An isoleucine on a β-strand of the target, a DUF4286 domain-containing protein from Chitinophagia, formed a hydrophobic patch with a nearby phenylalanine. A partly charged helix and two loops completed the site addressed by this nanobody. All structures and changes in binding described here came from computation, not experiment.

Target sequence: MIIYNVTIKIDNSIHDAWLQWMKEEHMPELMQTGLFAEYKLCRLLEQDDSEGPTYAAQYFCLSLEEYNEYISKHAPLLREKGLQKFGDKFIAFRTVMQVVS

Starting nanobody: QVQLQESGGGLVQAGGSLRLSCTTSGRTSSIYTVSWFRQAPGEEREFVGAIDLSDDDKYYADSVKGRFTISRDNAKNTFYLQMNSLKTEDTAVYYCAASTVRIPSGRINFKQYWGQGTQVTVSS

Predicted complex (target, then binder):
């Protein structure tokens, strides 16, 4: 099991719009690729939220092959959509993880 | 403590080309993304393009795809925006920005640092 984890800091001014877009458009679009078995959107606790909250969007793949296909064939377009819409109001950092237990 | 300095702006005729530079200094090892934005008078700042330093992937706004290209020179800590087939609507102040992440004591610290901007004017 592979987890594609995107940690996102969201400016306060776009929080509600971004959250709605994530739930209704962006995350469903990632799932439509057929490469992820499930997803979770989590708000990080114990962070400095004074300028906005931090979220983790986690997408679960069965194999590294499916993750690599997402990254090479789908991620560029999907990342561009977010940058075009919210570009200067959010910051994202990505890690890929393997479940070990 | 990342500093960014843009250069290469100026006046160019429509159809022409211009290359912007963004030189980074300070704690540059923490940078994971360099982005370009532009702002025309009376308009909101808009995304132009970005480079992800972890995989060297590049992203562009629809309005500049096929005309603008981002590249980097790691030896010089410099990022370039090559702008071709320029149009009058590309006239704006162009900014580069660097996104950093640090995890002091288990808290995630995201920061974005901005250059001062460089003017690009495209005449008809």
């Amino acid at each position: 099991m592979i987890i594609y984890n995107v940690t996102i800091k969201i400016d306060n001014s776009i929080h509600d719009a971004w959250l709605q877009w994530m739930k209704e458009e962006h995350m469903p679009e990632l799932m439509q690729t057929g490469l992820f078995a499930e997803y979770k959107l989590c708000r990080l606790l114990e962070q400095d939220d004074s300028e906005g909250p931090t979220y983790a969007a986690q997408y679960f793949c069965l194999s590294l092959e499916e993750y690599n296909e997402y990254i090479s064939k789908h991620a560029p377009l999907l990342r561009e959509k977010g940058l075009q819409k919210f570009g200067d109001k959010f910051i994202a950092f990505r890690t890929v993880m393997q479940v070990v237990s | 403590q990342v500093q960014l300095q843009e250069s290469g702006g100026g006046l160019v005729q429509a159809g022409g080309s211009l290359r912007l530079s963004c030189t980074t200094s300070g704690r540059t090892s923490s940078i994971y993304t360099v982005s370009w934005f532009r702002q025309a008078p009376g308009e909101e700042r808009e995304f132009v393009g970005a480079i992800d330093l972890s995989d060297d992937d590049k992203y562009y706004a629809d309005s500049v795809k096929g005309r603008f290209t981002i590249s980097r020179d790691n030896a010089k800590n410099t990022f370039y925006l090559q702008m071709n087939s320029l149009k009058t609507e590309d006239t704006a102040v162009y900014y580069c920005a660097a996104s950093t992440v640090r995890i002091p004591s288990g808290r995630i610290n995201f920061k974005q640092y901005w250059g001062q901007g460089t003017q690009v004017t495209v005449s008809s």

Numbering is sequential along each chain and follows no antibody scheme. At the start, the binder's Tyr32, Val101 and Phe110 covered the patch around target Ile91 and Phe93. Its Tyr59 lay along the helix, while its Phe37 and Trp114 met the loop carrying target Asp88.

## Trial 1: Y32M+Y59N+I108D

The combination Y32M+Y59N+I108D, one mutation in each CDR, ranked far below the starting design. Tyr32 had rested on target Ala92 and Phe93, Tyr59 had covered the helix and hydrogen-bonded to target Arg79, and Ile108 had made a backbone hydrogen bond to target Gln47. Losing two aromatic rings may have removed too much packing, but the variant had no reliable pose to confirm this.

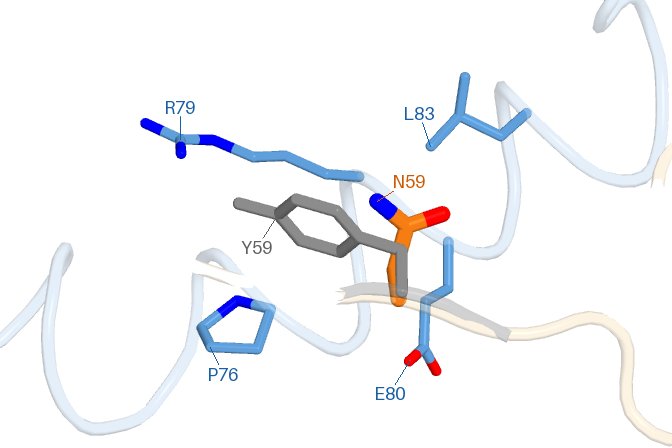
Y59N overlaid on the starting pose, with the old side chain gray, the new one orange, and target Pro76, Arg79, Glu80 and Leu83 blue. The close-ups each come from a single predicted structure, whose polar contacts are dashed; the text follows the consensus of the predictions, so the two can differ.

## Trial 2: D52E

D52E, in CDR2, left predicted binding about the same and was not kept. Asp52 had only grazed target Arg79 and Arg94, whereas the longer glutamate formed a salt bridge with Arg94. Binder Phe47 also gained contact with target Gln84, but binder Asp55 lost its salt bridge to Arg79, so gains and losses plausibly cancelled.

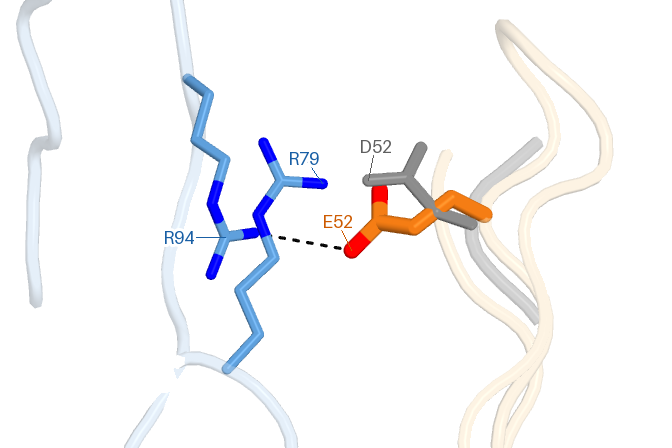
D52E with target Arg79 and Arg94.

## Trial 3: Q112P

Q112P was predicted to destabilize the complex greatly. This CDR3 glutamine had made only glancing contact with target Asp88 and Ile91, too little to explain the result, and the variant could not be placed with confidence. Proline restricts the backbone and lacks an amide hydrogen, so it may have distorted the loop.

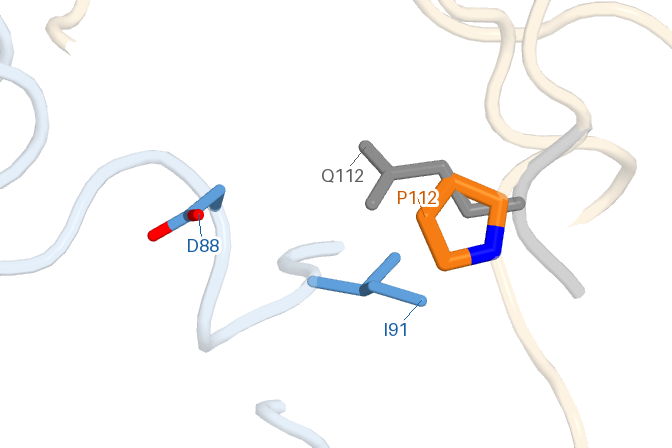
Q112P overlaid on the earlier pose, beside target Asp88 and Ile91.

## Trial 4: G106N+I108S+F110Y

Also in CDR3, G106N+I108S+F110Y came out far behind in the prediction. Gly106 and Ile108 had sat by target Gln47, and Phe110 against target Thr7, Lys9, Ile91 and Phe93. All three replacements added polarity, which can be costly to bury, though no dependable structure emerged to test that idea.

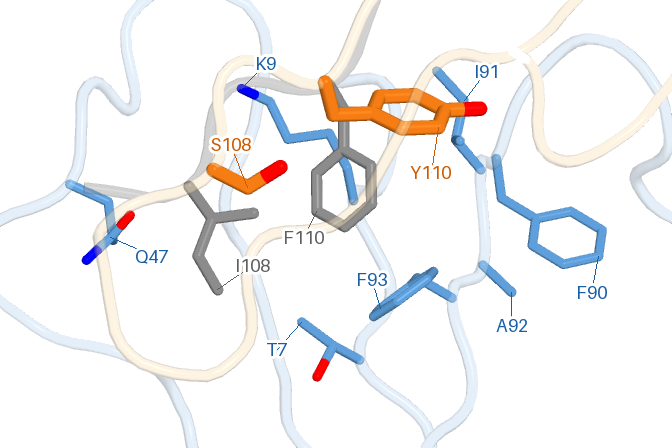
F110Y and I108S on the earlier pose, with target residues including Thr7, Lys9, Gln47, Ile91 and Phe93.

## Trial 5: Q112R

Q112R gave a better predicted binder and became the working design. Where glutamine had hardly reached the target, arginine lay against Ile91 and hydrogen-bonded to the backbone of Gly87 and Phe90. Both parts of the side chain apparently found a use: the aliphatic stem on a hydrophobic surface, and the guanidinium tip as a donor to carbonyl oxygens.

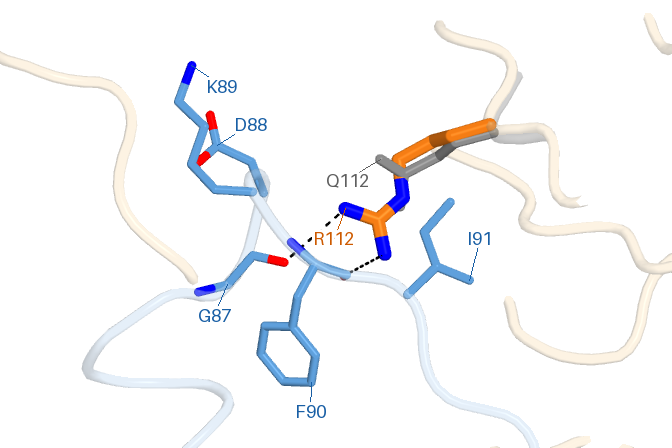
Q112R with the target segment from Gly87 to Ile91.

## Trial 6: Y59V+S99M+I108Q

The calculation strongly disfavored Y59V+S99M+I108Q relative to the new working design. Tyr59 had spanned target Pro76, Arg79, Glu80 and Leu83, while in CDR3 Ser99 had brushed target Ile91 and Ile108 had bonded to target Gln47. Valine has neither tyrosine's reach nor its hydroxyl, but three simultaneous mutations and an uncertain pose left the cause open.

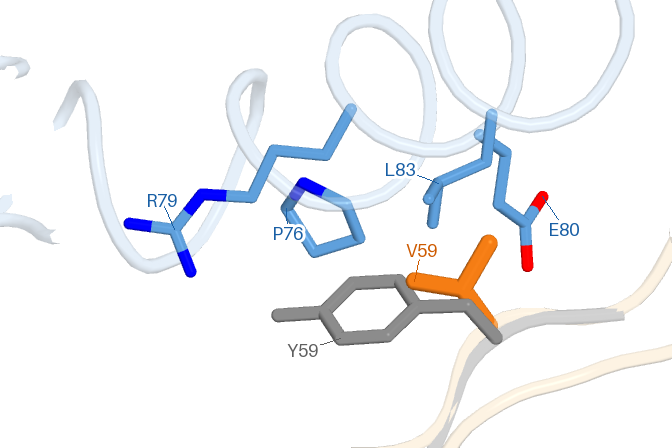
Y59V on the earlier pose, facing target Pro76, Arg79, Glu80 and Leu83.

## Trial 7: S99K

S99K ranked lower than the working design. Unlike the small serine, lysine packed against target Ile91 and hydrogen-bonded to the backbone of Gly87 and Phe90. These were already the partners of binder Arg112, which lost its bond to Gly87. The two positive side chains probably competed, showing why a new contact must be weighed against what it displaces.

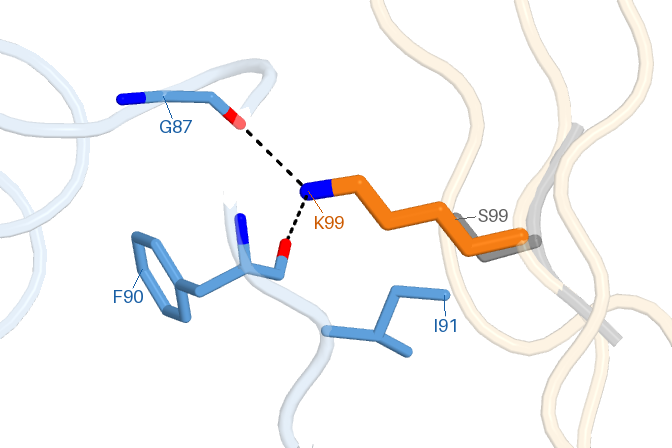
S99K with target Gly87, Phe90 and Ile91.

## Trial 8: K58R

With K58R, in CDR2, the ranking hardly moved, and lysine stayed. Both side chains only skimmed target Glu80, so the nearby opposite charge did not yield a salt bridge with either.

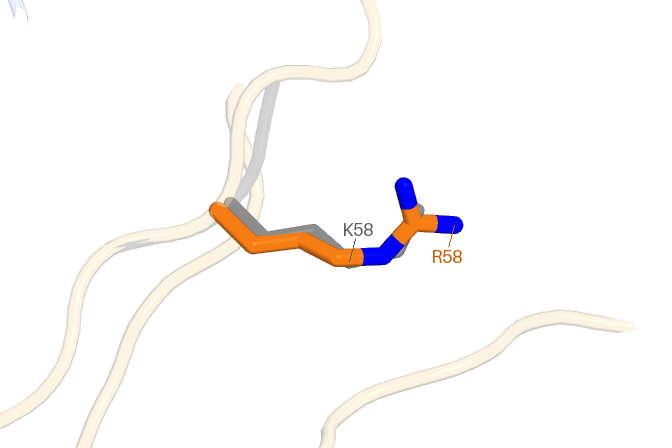
K58R, with no target residue close enough to draw.

## Trial 9: Y32H+R107I+F110V

Y32H+R107I+F110V was a much poorer predicted binder. In the working design, Tyr32 and Arg107 had hydrogen-bonded to the target backbone at Ala92 and Glu46, respectively, and Phe110 had covered the strands. Shrinking positions 32 and 110 together may have left the hydrophobic patch poorly covered, although the new contacts could not be modelled reliably.

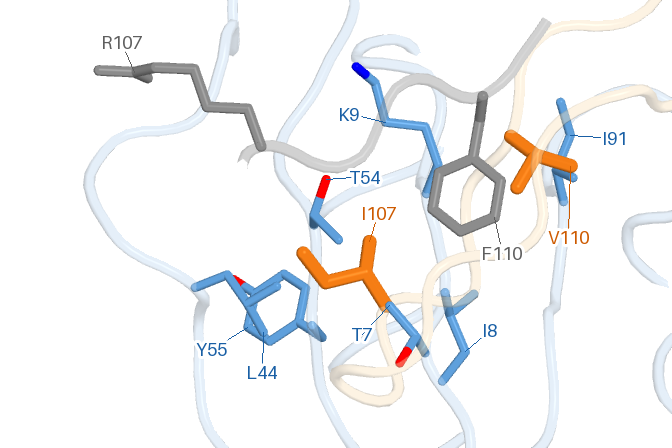
F110V and R107I on the earlier pose, with target residues including Thr7, Lys9, Leu44 and Ile91.

## Trial 10: Y32F+F110Y+K111Y

Y32F+F110Y+K111Y fell far behind in the prediction and produced no trustworthy pose. It removed the hydroxyl of Tyr32 near target Ala92, added one to Phe110 on the strands, and replaced a lysine at the fringe of target Ile91. F110Y was shared with trial 4, which made it a suspect, but it was never tested alone.

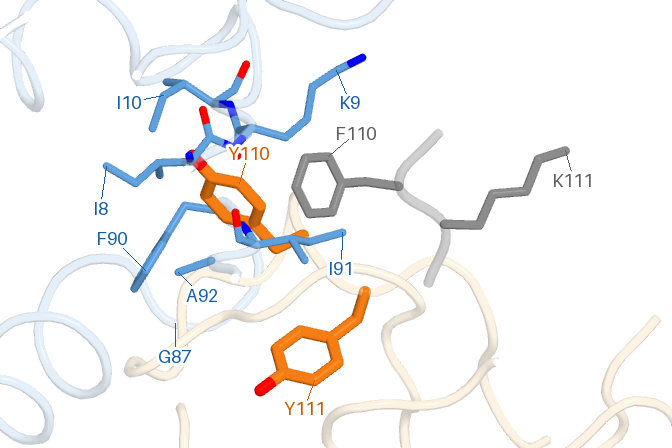
F110Y and K111Y on the earlier pose, with target residues including Lys9, Gly87, Phe90 and Ile91.

## Trial 11: Y59W+F110Q+K111M

A large destabilization was predicted for Y59W+F110Q+K111M. With the binding geometry unresolved, only the old contacts offered clues. Tryptophan may not have fitted the helix as Tyr59 did, and polar glutamine may have been a poor substitute for Phe110 against target Ile91 and Phe93. Lys111 had little direct contact to lose.

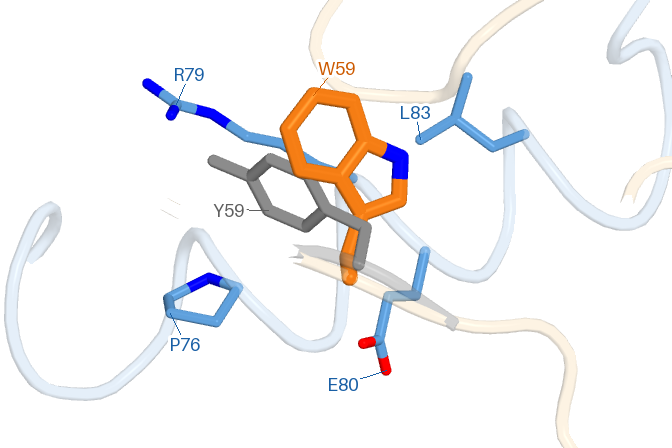
Y59W on the earlier pose, beside target Pro76, Arg79, Glu80 and Leu83.

## Trial 12: F110L

F110L was predicted to stabilize the complex and joined Q112R in the working design. Leucine kept the contacts with target Thr7, Lys9, Ile91 and Phe93 and added a backbone hydrogen bond to Lys9, while binder Ile108 settled against Thr7. An aromatic ring was therefore unnecessary in the model, and a somewhat smaller hydrophobic group perhaps let CDR3 sit closer.

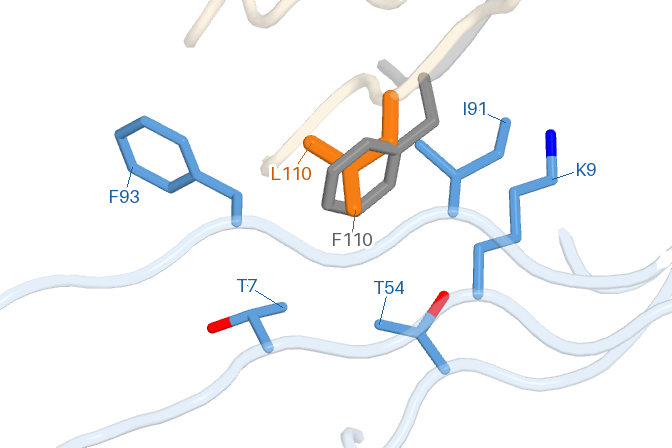
F110L with target Thr7, Lys9, Thr54, Ile91 and Phe93.

## Trial 13: Y32F+S54D+D56G

Y32F+S54D+D56G came out ahead in the prediction, and all three mutations were carried forward. Phe32 gave up the hydrogen bond to target Ala92 but extended its packing from Ala92 and Phe93 to Ile91, consistent with a nonpolar ring suiting this patch. CDR2 positions 54 and 56 had no persistent target contact before or after, yet could have influenced loop shape, so the credit could not be divided.

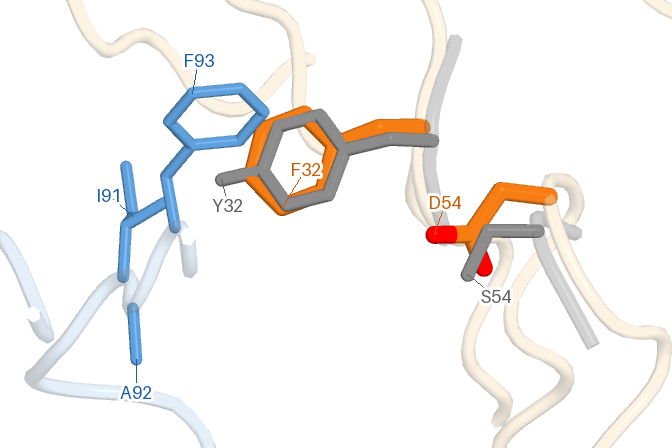
Y32F and S54D with target Ile91, Ala92 and Phe93.

## Trial 14: K58T

K58T ranked about level with the working design and was not adopted. Threonine, like lysine, made only marginal contact with target Glu80. Together with K58R, this suggested that length and charge mattered little here.

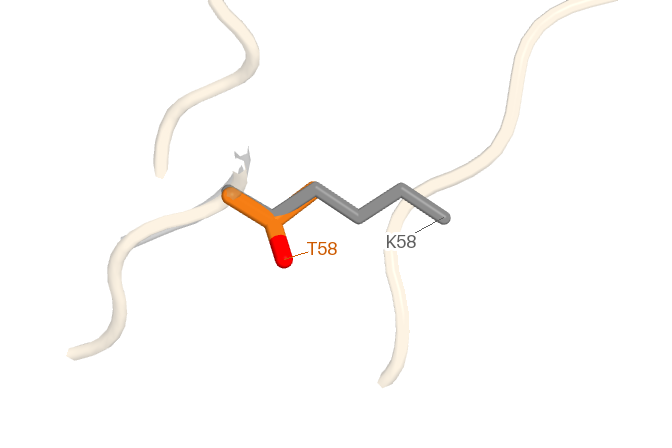
K58T, with no target residue near enough to be shown.

## Trial 15: Y59S+S99D+L110W

Y59S+S99D+L110W was heavily disfavored by the calculation. On the target helix, Ser59 retained only Glu80, losing tyrosine's other packing and its hydrogen bond to Arg79. Asp99 brought a charge against hydrophobic target Ile91, and Trp110 kept the strand contacts but lost the backbone bond to target Lys9.

Binder Ile108 and Trp114 also lost their packing against target Thr7 and Asp88, respectively, possibly because the bulky Trp110 shifted CDR3. New salt bridges from binder Asp55 and Asp57 to Arg79 did not compensate.

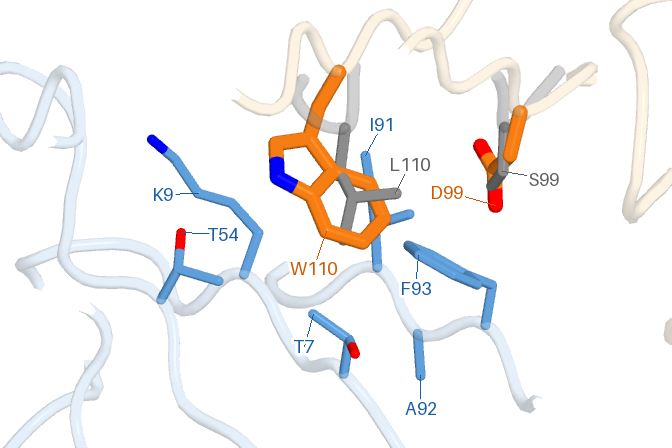
L110W and S99D with target Thr7, Lys9, Thr54, Ile91, Ala92 and Phe93.

## Trial 16: K58T+P104S+R107I

K58T+P104S+R107I ranked higher and became the working design. Arg107 had by then been only loosely touching target Glu46 and Gln47. Ile107 packed against Gln47, and binder Gly106 gained a backbone hydrogen bond to the same residue, although Leu110 lost its bond to target Lys9.

Thr58 remained peripheral, and position 104 had no lasting target contact. Since K58T alone had been neutral, a better fit of CDR3 seemed likely, but the effects of P104S and R107I were not separated.

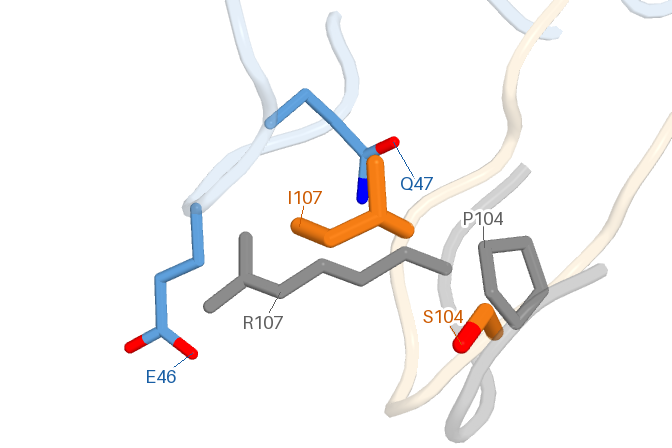
R107I and P104S with target Glu46 and Gln47.

## The final design

The best design overall carried Y32F+S54D+D56G+K58T+P104S+R107I+F110L+Q112R. It ranked far above the starting nanobody, and its interface was predicted with confidence.

Final sequence: QVQLQESGGGLVQAGGSLRLSCTTSGRTSSIFTVSWFRQAPGEEREFVGAIDLDDGDTYYADSVKGRFTISRDNAKNTFYLQMNSLKTEDTAVYYCAASTVRISSGIINLKRYWGQGTQVTVSS

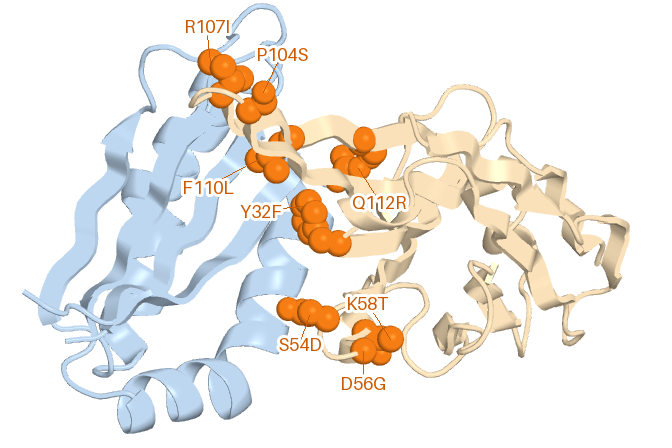
The whole final complex, with the target pale blue, the binder pale orange and side chains that differ from the start as orange spheres.

Over the target strands, the predictions favored nonpolar side chains of suitable size: leucine at binder position 110 and, with less direct evidence, phenylalanine at 32, alongside Val101. At 112 they favored arginine, which could lie on target Ile91 while bonding to the neighboring backbone, finally at Asp88 and Phe90. Isoleucines at 107 and 108 accompanied a good predicted fit around target Gln47.

On the helix, the preferred designs kept binder Tyr59 for its broad packing and hydrogen bond. In the final model it was supported by binder Phe47 against target Leu83, and by salt bridges from binder Asp52 to target Arg79 and binder Lys65 to target Glu80.

The calculations argued most directly against proline at 112 and a lysine at 99 beside Arg112. Replacements of Tyr59, polar residues at 108, and tyrosine, glutamine, valine or tryptophan at 110 also looked worth avoiding, though each was seen only in combination with other mutations.